Our target was an NlpC/P60 family protein from Anoxybacillus flavithermus, possibly a single domain of it. The site was a stretch of loops, with neighboring helix and strand residues, rich in lysines and aromatic rings.

The target sequence was: MAEAHKVIGTPYRTGGTTPKGFDCSGFVSYTYKKIGVSLPRSSGAMYTKGRPVSLNQLAPGDLLFFKTSKHKGISHVAIYIGKNRMIHATYKGVKVDSIHQSYWKQRFVGAKRL

We began with this 81-residue minibinder: SNVMRELRSIFPNFSERDVRMIYNFTMQFVAELKAEDDDDIEEDIEDYAELMLAQFDVDENGPDYDRMKRRFMRLLRRLLQ

Predicted starting complex, target first:
């Protein structure tokens, strides 16, 4: 959790996995690598890991998965940080958003606990 | 460029930095769609427009959302010609 906050504001870069720039799964992979957990590079592959978690049982560190396209699979991943908030790499950089923001709420697919 | 001028018109309250970011991501998106021979171009344009508006904190219930989305989609269609 603390590692994710250290990189708030890091710019978005497609394919990015370092504090010089991240995409969504690159940010999650980097954060978890810092605590010794290796994750696949893509958000879709990450969705195959861990156990499903219901929204009313979310805990900090759980991964939240979204579809941003109607005809493609999982395309976005964020880290739940408690209090209905998530941290994720966005086109405006790594930032914190509410899990209840209409856009993300409507595109939520599921949560996983590693 | 003419694309930058149009983006400023579509998003008049965005900072120059934000408009520049939208420009860069948009040109990348257009290039990727052209390379893939996408059969669902209209749906992908709409999905992209909605994503960009959300990423730049435009309230989908706000008074300018539909106008911004329509104008942005019109630009995207032109760039994909």
């Amino acid at each position: 959790m603390a590692e994710a906050h250290k990189v708030i504001g890091t710019p978005y870069r497609t394919g990015g996995t370092t504090p010089k720039g991240f995409d969504c799964s690159g940010f999650v992979s980097y954060t978890y690598k810092k605590i010794g957990v290796s994750l696949p590079r893509s958000s879709g592959a990450m969705y195959t890991k861990g156990r499903p978690v219901s929204l009313n049982q979310l805990a900090p560190g759980d991964l939240l998965f979204f579809k941003t396209s109607k005809h493609k699979g999982i395309s976005h991943v964020a880290i739940y940080i408690g209090k209905n908030r998530m941290i994720h790499a966005t086109y405006k950089g790594v930032k914190v958003d509410s899990i209840h923001q209409s856009y993300w709420k409507q595109r939520f697919v599921g949560a996983k606990r590693l | 460029s003419n694309v930058m001028r149009e983006l400023r018109s579509i998003f008049p309250n965005f900072s120059e930095r934000d408009v520049r970011m939208i420009y860069n991501f948009t040109m990348q998106f257009v290039a990727e769609l052209k390379a893939e021979d996408d059969d669902d171009i209209e749906e992908d344009i709409e999905d992209y427009a909605e994503l960009m508006l959300a990423q730049f904190d435009v309230d989908e219930n706000g008074p300018d959302y539909d106008r911004m989305k329509r104008r942005f989609m019109r630009l995207l269609r032109r760039l994909l010609q």

The binder's third helix made most of the contacts. Its acidic residues met the target's Ser69, Lys70, His71 and Arg107, while Leu51, Met52 and Gln55 lay against the target's Tyr91. All the structures and binding effects here were computed, and would need experiments to confirm them. Each trial mutated the best binder so far, which I'll call the parent sequence.

In the first trial, the binder carrying Asp40 to Arg and Glu46 to Lys was predicted to match the parent sequence. Arg40, in a loop, still rested against the target's His71, and Lys46 gave up only a glancing contact. Some contacts elsewhere disappeared, including the salt bridge from Asp47 to the target's Lys70, with no clear net cost. Neither mutation was kept.

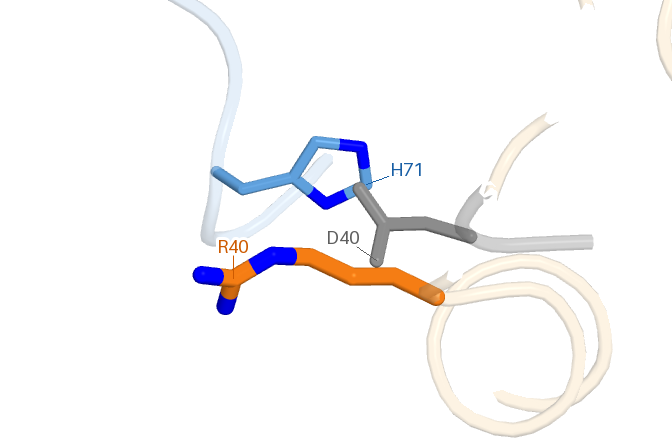
Asp40 to Arg beside the target's His71, with the old side chain gray, the new one orange and target residues blue. Each close-up shows one of several predicted models, with close polar atoms joined by dashes; the text follows the consensus of the predictions, so the two can differ.

The Asp47 to His and Gln55 to Leu variant lost predicted affinity. Asp47 had hydrogen-bonded to the target's Ser69 and Lys70 backbone, besides pairing with that lysine's charge. Gln55 had hydrogen-bonded to the target's Thr90 and Tyr91 backbone. The variant had no reliable pose, and either loss could have been responsible.

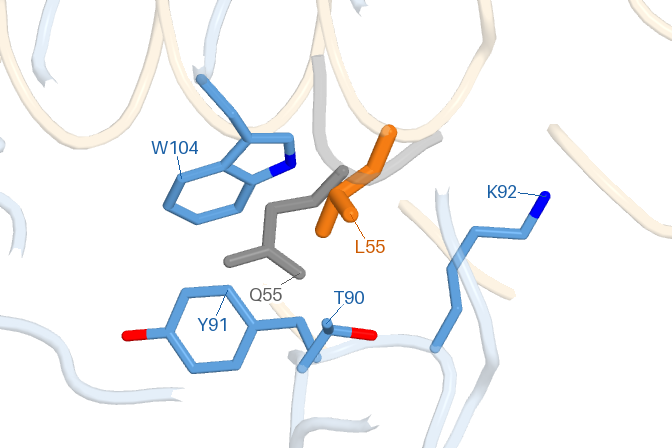
Gln55 to Leu among the target's Thr90, Tyr91, Lys92 and Trp104.

With Glu50 to Asp and Glu60 to Lys, modelled association was disfavored relative to the parent sequence. Glu50 had formed a salt bridge with the target's Arg107, and Glu60 a hydrogen bond with its Ser102. The new pose was uncertain, but shortening one acid and reversing the other's charge plausibly suited this basic patch poorly.

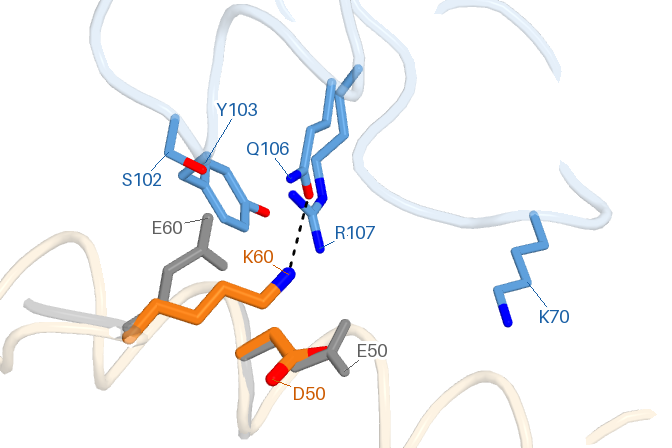
Glu50 to Asp and Glu60 to Lys near the target's Ser102 and Arg107.

As for Glu32 to Arg with Asp59 to Glu, the binder was predicted to bind better. Neither original residue had a steady contact, nor did Glu59. Arg32, in the second helix, approached the target's like-charged Lys72, and Gln55 lost its hydrogen bond to the target's Thr90. These contacts did not explain the gain. This variant became the parent sequence.

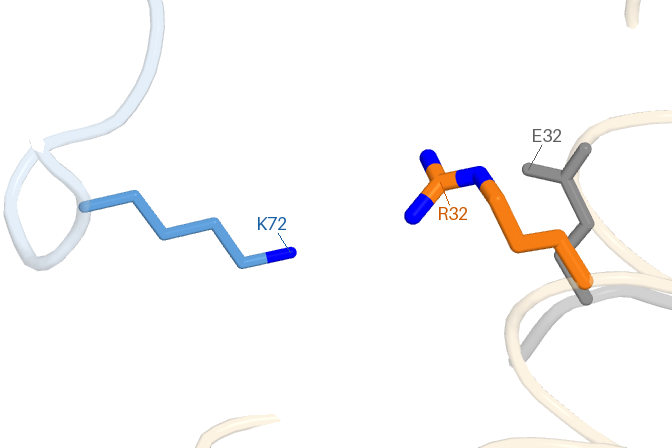
Glu32 to Arg near the target's Lys72.

The next binder, carrying Glu43 to Thr, Asp47 to Ser and Gln55 to Tyr, was computed to fall far short of the parent sequence. Glu43 had leaned on the target's His71, Asp47 had held its Lys70, and Gln55 had sat against its Tyr91. No dependable pose emerged. Both lost charge and added bulk were possible causes.

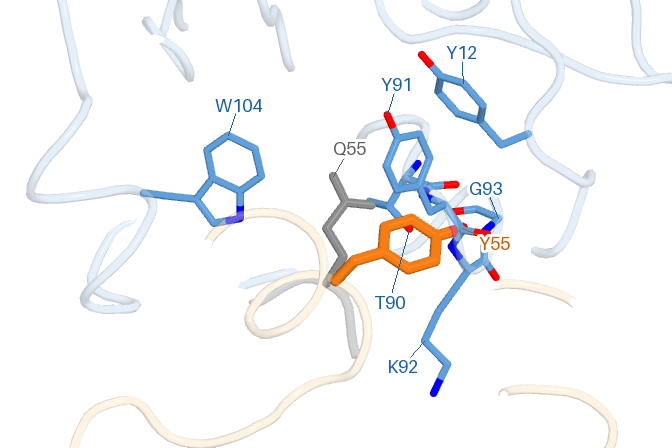
Gln55 to Tyr, overlaid on the earlier pose, near the target's Thr90, Tyr91 and Trp104.

The Arg32 to Glu and Asp47 to Lys variant lost a great deal of predicted affinity, and could not be placed with confidence. Position 32 merely regained its starting residue, so suspicion fell mainly on Lys47, which put a positive charge where an acid had paired with the target's Lys70.

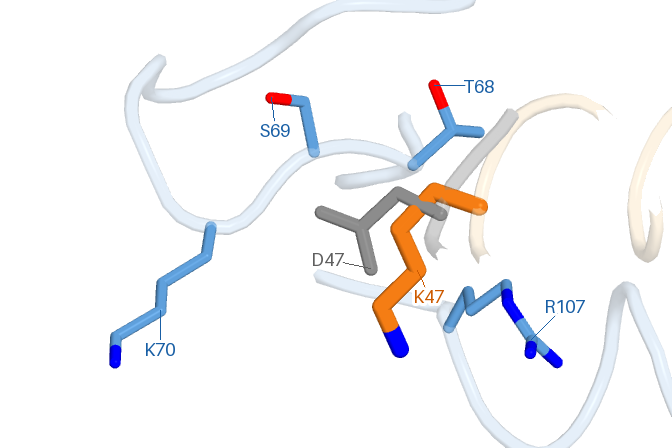
Asp47 to Lys beside the target's Ser69, Lys70 and Arg107.

For Phe25 to Trp, Asp44 to Asn and Glu50 to Lys, predicted association was less favorable. Phe25 had nestled against the target's Tyr12 and Tyr91, Asp44 had hydrogen-bonded to its His71, and Glu50 had paired with its Arg107. The pose was unresolved, though repulsion between Lys50 and that arginine was one candidate explanation.

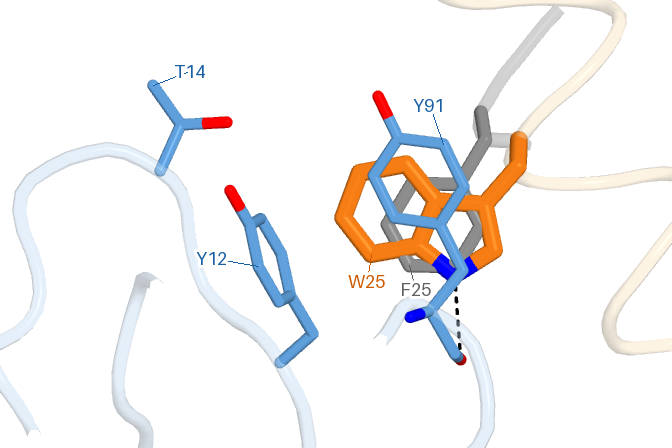
Phe25 to Trp by the target's Tyr12, Thr14 and Tyr91.

With Phe25 to Trp, Asp47 to His and Phe56 to Gln, the binder was expected to bind far worse. This enlarged the ring beside the target's tyrosines, removed the acid at its Lys70, and replaced the ring lying along its Lys92. Without a trustworthy pose, the effects could not be separated.

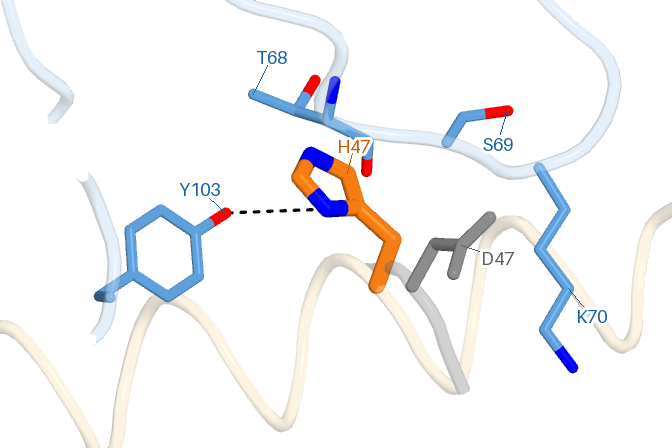
Asp47 to His near the target's Thr68, Ser69 and Lys70.

The binder carrying Arg32 to Tyr, Asp44 to Leu and Glu50 to Gln also badly underperformed the parent sequence in the predictions, with no settled pose. Tyrosine removed a like charge near the target's Lys72, but leucine could not hydrogen-bond to its His71, nor glutamine form a salt bridge with its Arg107. Those losses may have dominated.

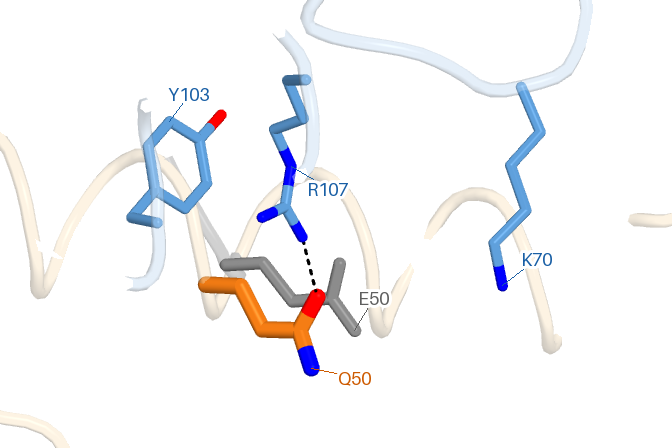
Glu50 to Gln near the target's Lys70, Tyr103 and Arg107.

The Leu51 to Met variant kept its predicted affinity. Leucine had touched the target's Tyr91, Tyr103 and Trp104; methionine retained the tyrosines and traded the tryptophan for Thr68. Either hydrophobic side chain seemed to suit this aromatic patch, and the parent sequence kept leucine.

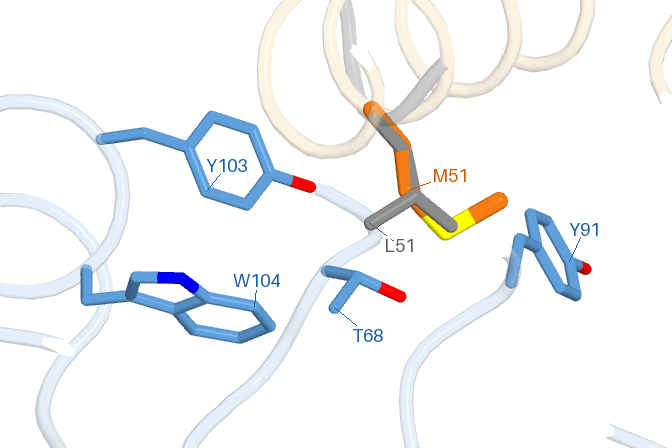
Leu51 to Met among the target's Thr68, Tyr91, Tyr103 and Trp104.

For Asp47 to Phe with Gln55 to Tyr, modelled association was strongly disfavored, and the pose was unreliable. Phenylalanine could not reproduce the aspartate's polar bonds to the target's Ser69 and Lys70, while the new tyrosine may have crowded the target's Tyr91.

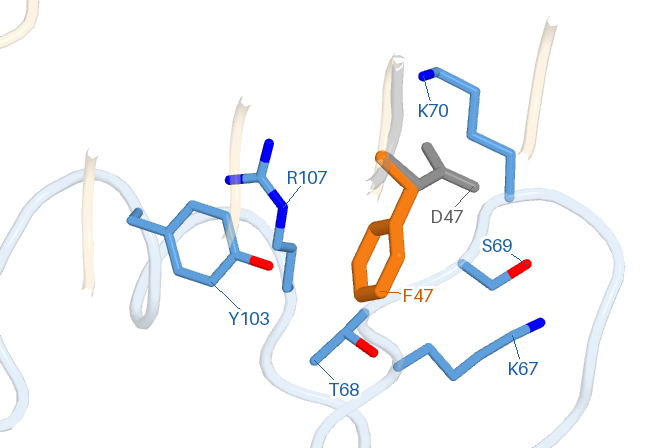
Asp47 to Phe, overlaid on the earlier pose, by the target's Ser69 and Lys70.

As for Gln55 to Ala alone, the binder was predicted to bind far better. Alanine gave up contact with the target's Thr90 and the hydrogen bond to its Tyr91 backbone, but still touched Tyr91. Meanwhile, the binder's Tyr48 and Phe56 gained contact with that tyrosine, and Glu50 with the target's Tyr103. The smaller side chain probably let the helix settle more snugly, which would fit the earlier setbacks involving leucine and tyrosine here. This became the parent sequence.

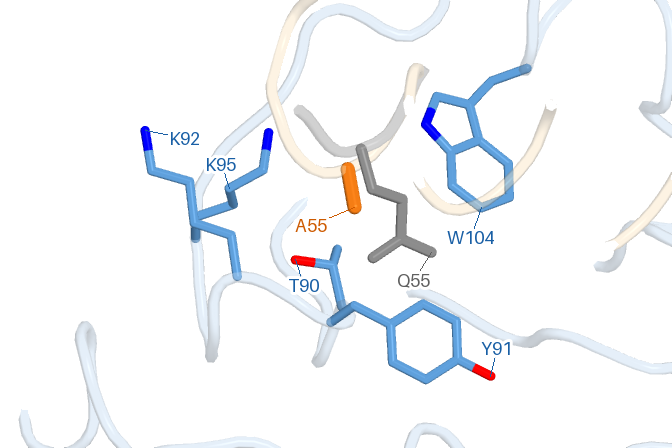
Gln55 to Ala beside the target's Thr90, Tyr91 and Lys92.

The binder carrying Glu43 to Ile, Asp57 to Tyr and Glu59 to Asp was computed to trail this parent sequence by a wide margin. Glu43 had touched the target's His71, and Glu59 had only brushed its Gln101. Asp57, although near the target's Asp97, had formed salt bridges with its Lys92 and Lys95. Losing those may have mattered, but the pose was too uncertain to tell.

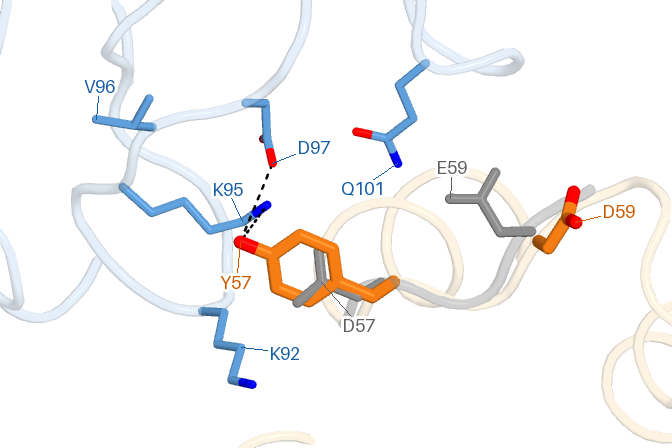
Asp57 to Tyr and Glu59 to Asp near the target's Lys92, Lys95, Asp97 and Gln101.

The Glu43 to Pro and Glu46 to Arg variant lost much of its predicted affinity. Neither new residue held a steady contact. Asp40 and Asp44 also let go of the target's His71, and Asp47 lost its salt bridge to the target's Lys70. Proline may have distorted the helix, and the added positive charge may have discouraged this basic loop.

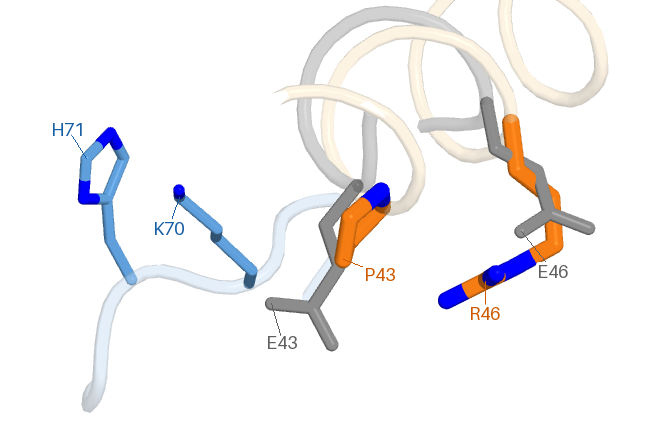
Glu43 to Pro and Glu46 to Arg by the target's Lys70 and His71.

For Tyr48 to Ile, predicted association was weaker than for the parent sequence. The tyrosine had rested against the target's Tyr91, whereas isoleucine made no lasting contact, suggesting that this position needed a ring's reach and flat face.

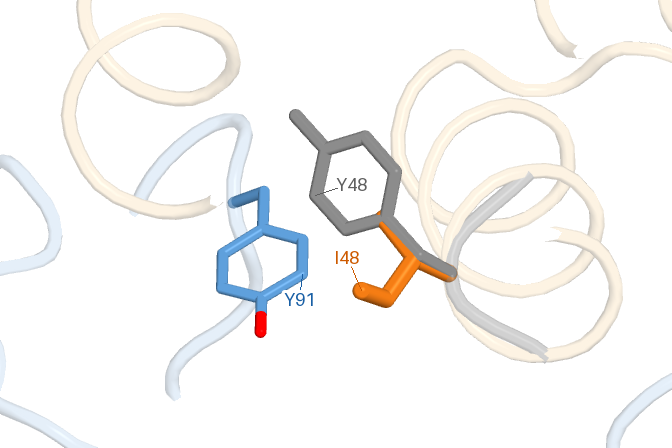
Tyr48 to Ile near the target's Tyr91.

With Met21 to Ile, Glu43 to Asp and Tyr48 to Phe, the binder was expected to bind better. Position 21 went from contacting the target's Lys92 to grazing its Tyr91, and Phe48 preserved the ring contact with that tyrosine. Asp43 added contact with the target's Lys70 and took over hydrogen bonding to its His71 from Asp44, while Glu50 lost a salt bridge to that lysine. No mutation could be credited alone, and all three entered the parent sequence.

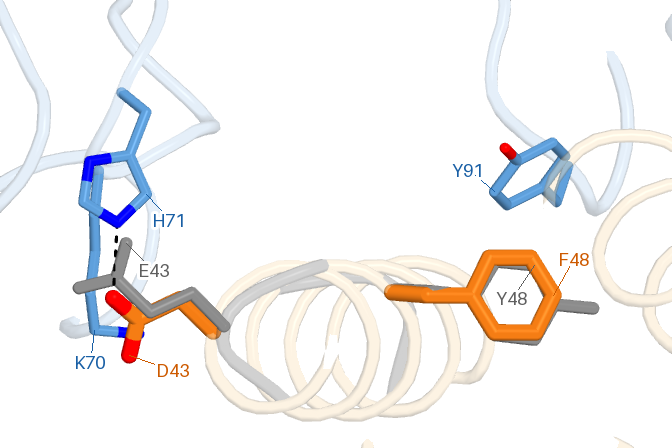
Glu43 to Asp and Tyr48 to Phe with the target's Lys70, His71 and Tyr91.

The binder carrying Glu50 to Asp, Leu51 to Ile and Ala55 to Met fell far below the parent sequence in predicted binding, without a credible pose. Aspartate may have been too short for the target's Arg107, isoleucine differently shaped against its aromatic patch, and methionine too bulky beside its Tyr91.

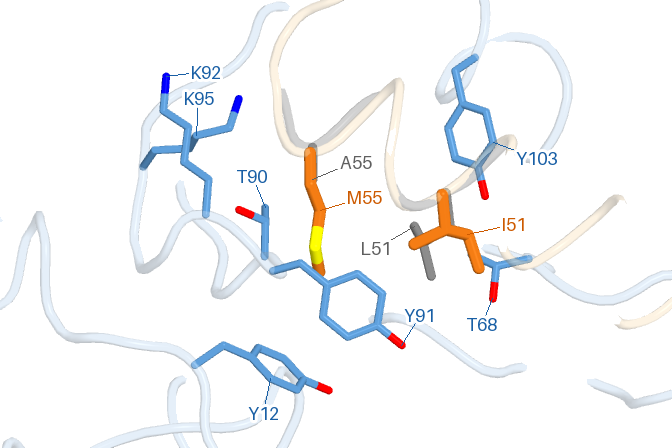
Leu51 to Ile and Ala55 to Met, overlaid on the earlier pose, near the target's Tyr91 and Tyr103.

The best design therefore carried Ile21, Arg32, Asp43, Phe48, Ala55 and Glu59. It had a confidently modelled interface and was predicted to bind far better than the start.

Its sequence was: SNVMRELRSIFPNFSERDVRIIYNFTMQFVARLKAEDDDDIEDDIEDFAELMLAAFDVEENGPDYDRMKRRFMRLLRRLLQ

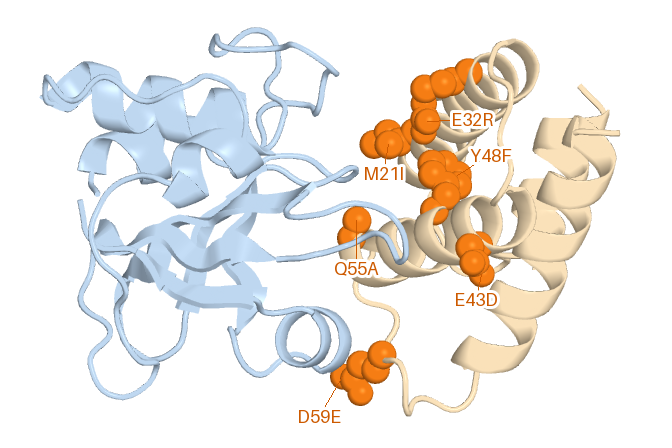
The final complex, with the target pale blue, the binder pale orange and side chains changed from the start as orange spheres.

So what did this target want? The predictions favored close hydrophobic packing around its Tyr91 and Tyr103: a small alanine at binder position 55, a ring at 48, and leucine or methionine at 51, with Phe25 and Phe56 alongside. Around that core they favored acids, with Asp43 and Asp47 at the target's Ser69 to His71 loop, Glu50 and Glu60 at its Arg107, and Asp57 at its Lys95. They argued against bulk at 55, losing the ring at 48, proline at 43, and replacing the acids at 47, 50 or 57, although the evidence on the proline and those acids came only from combined mutations.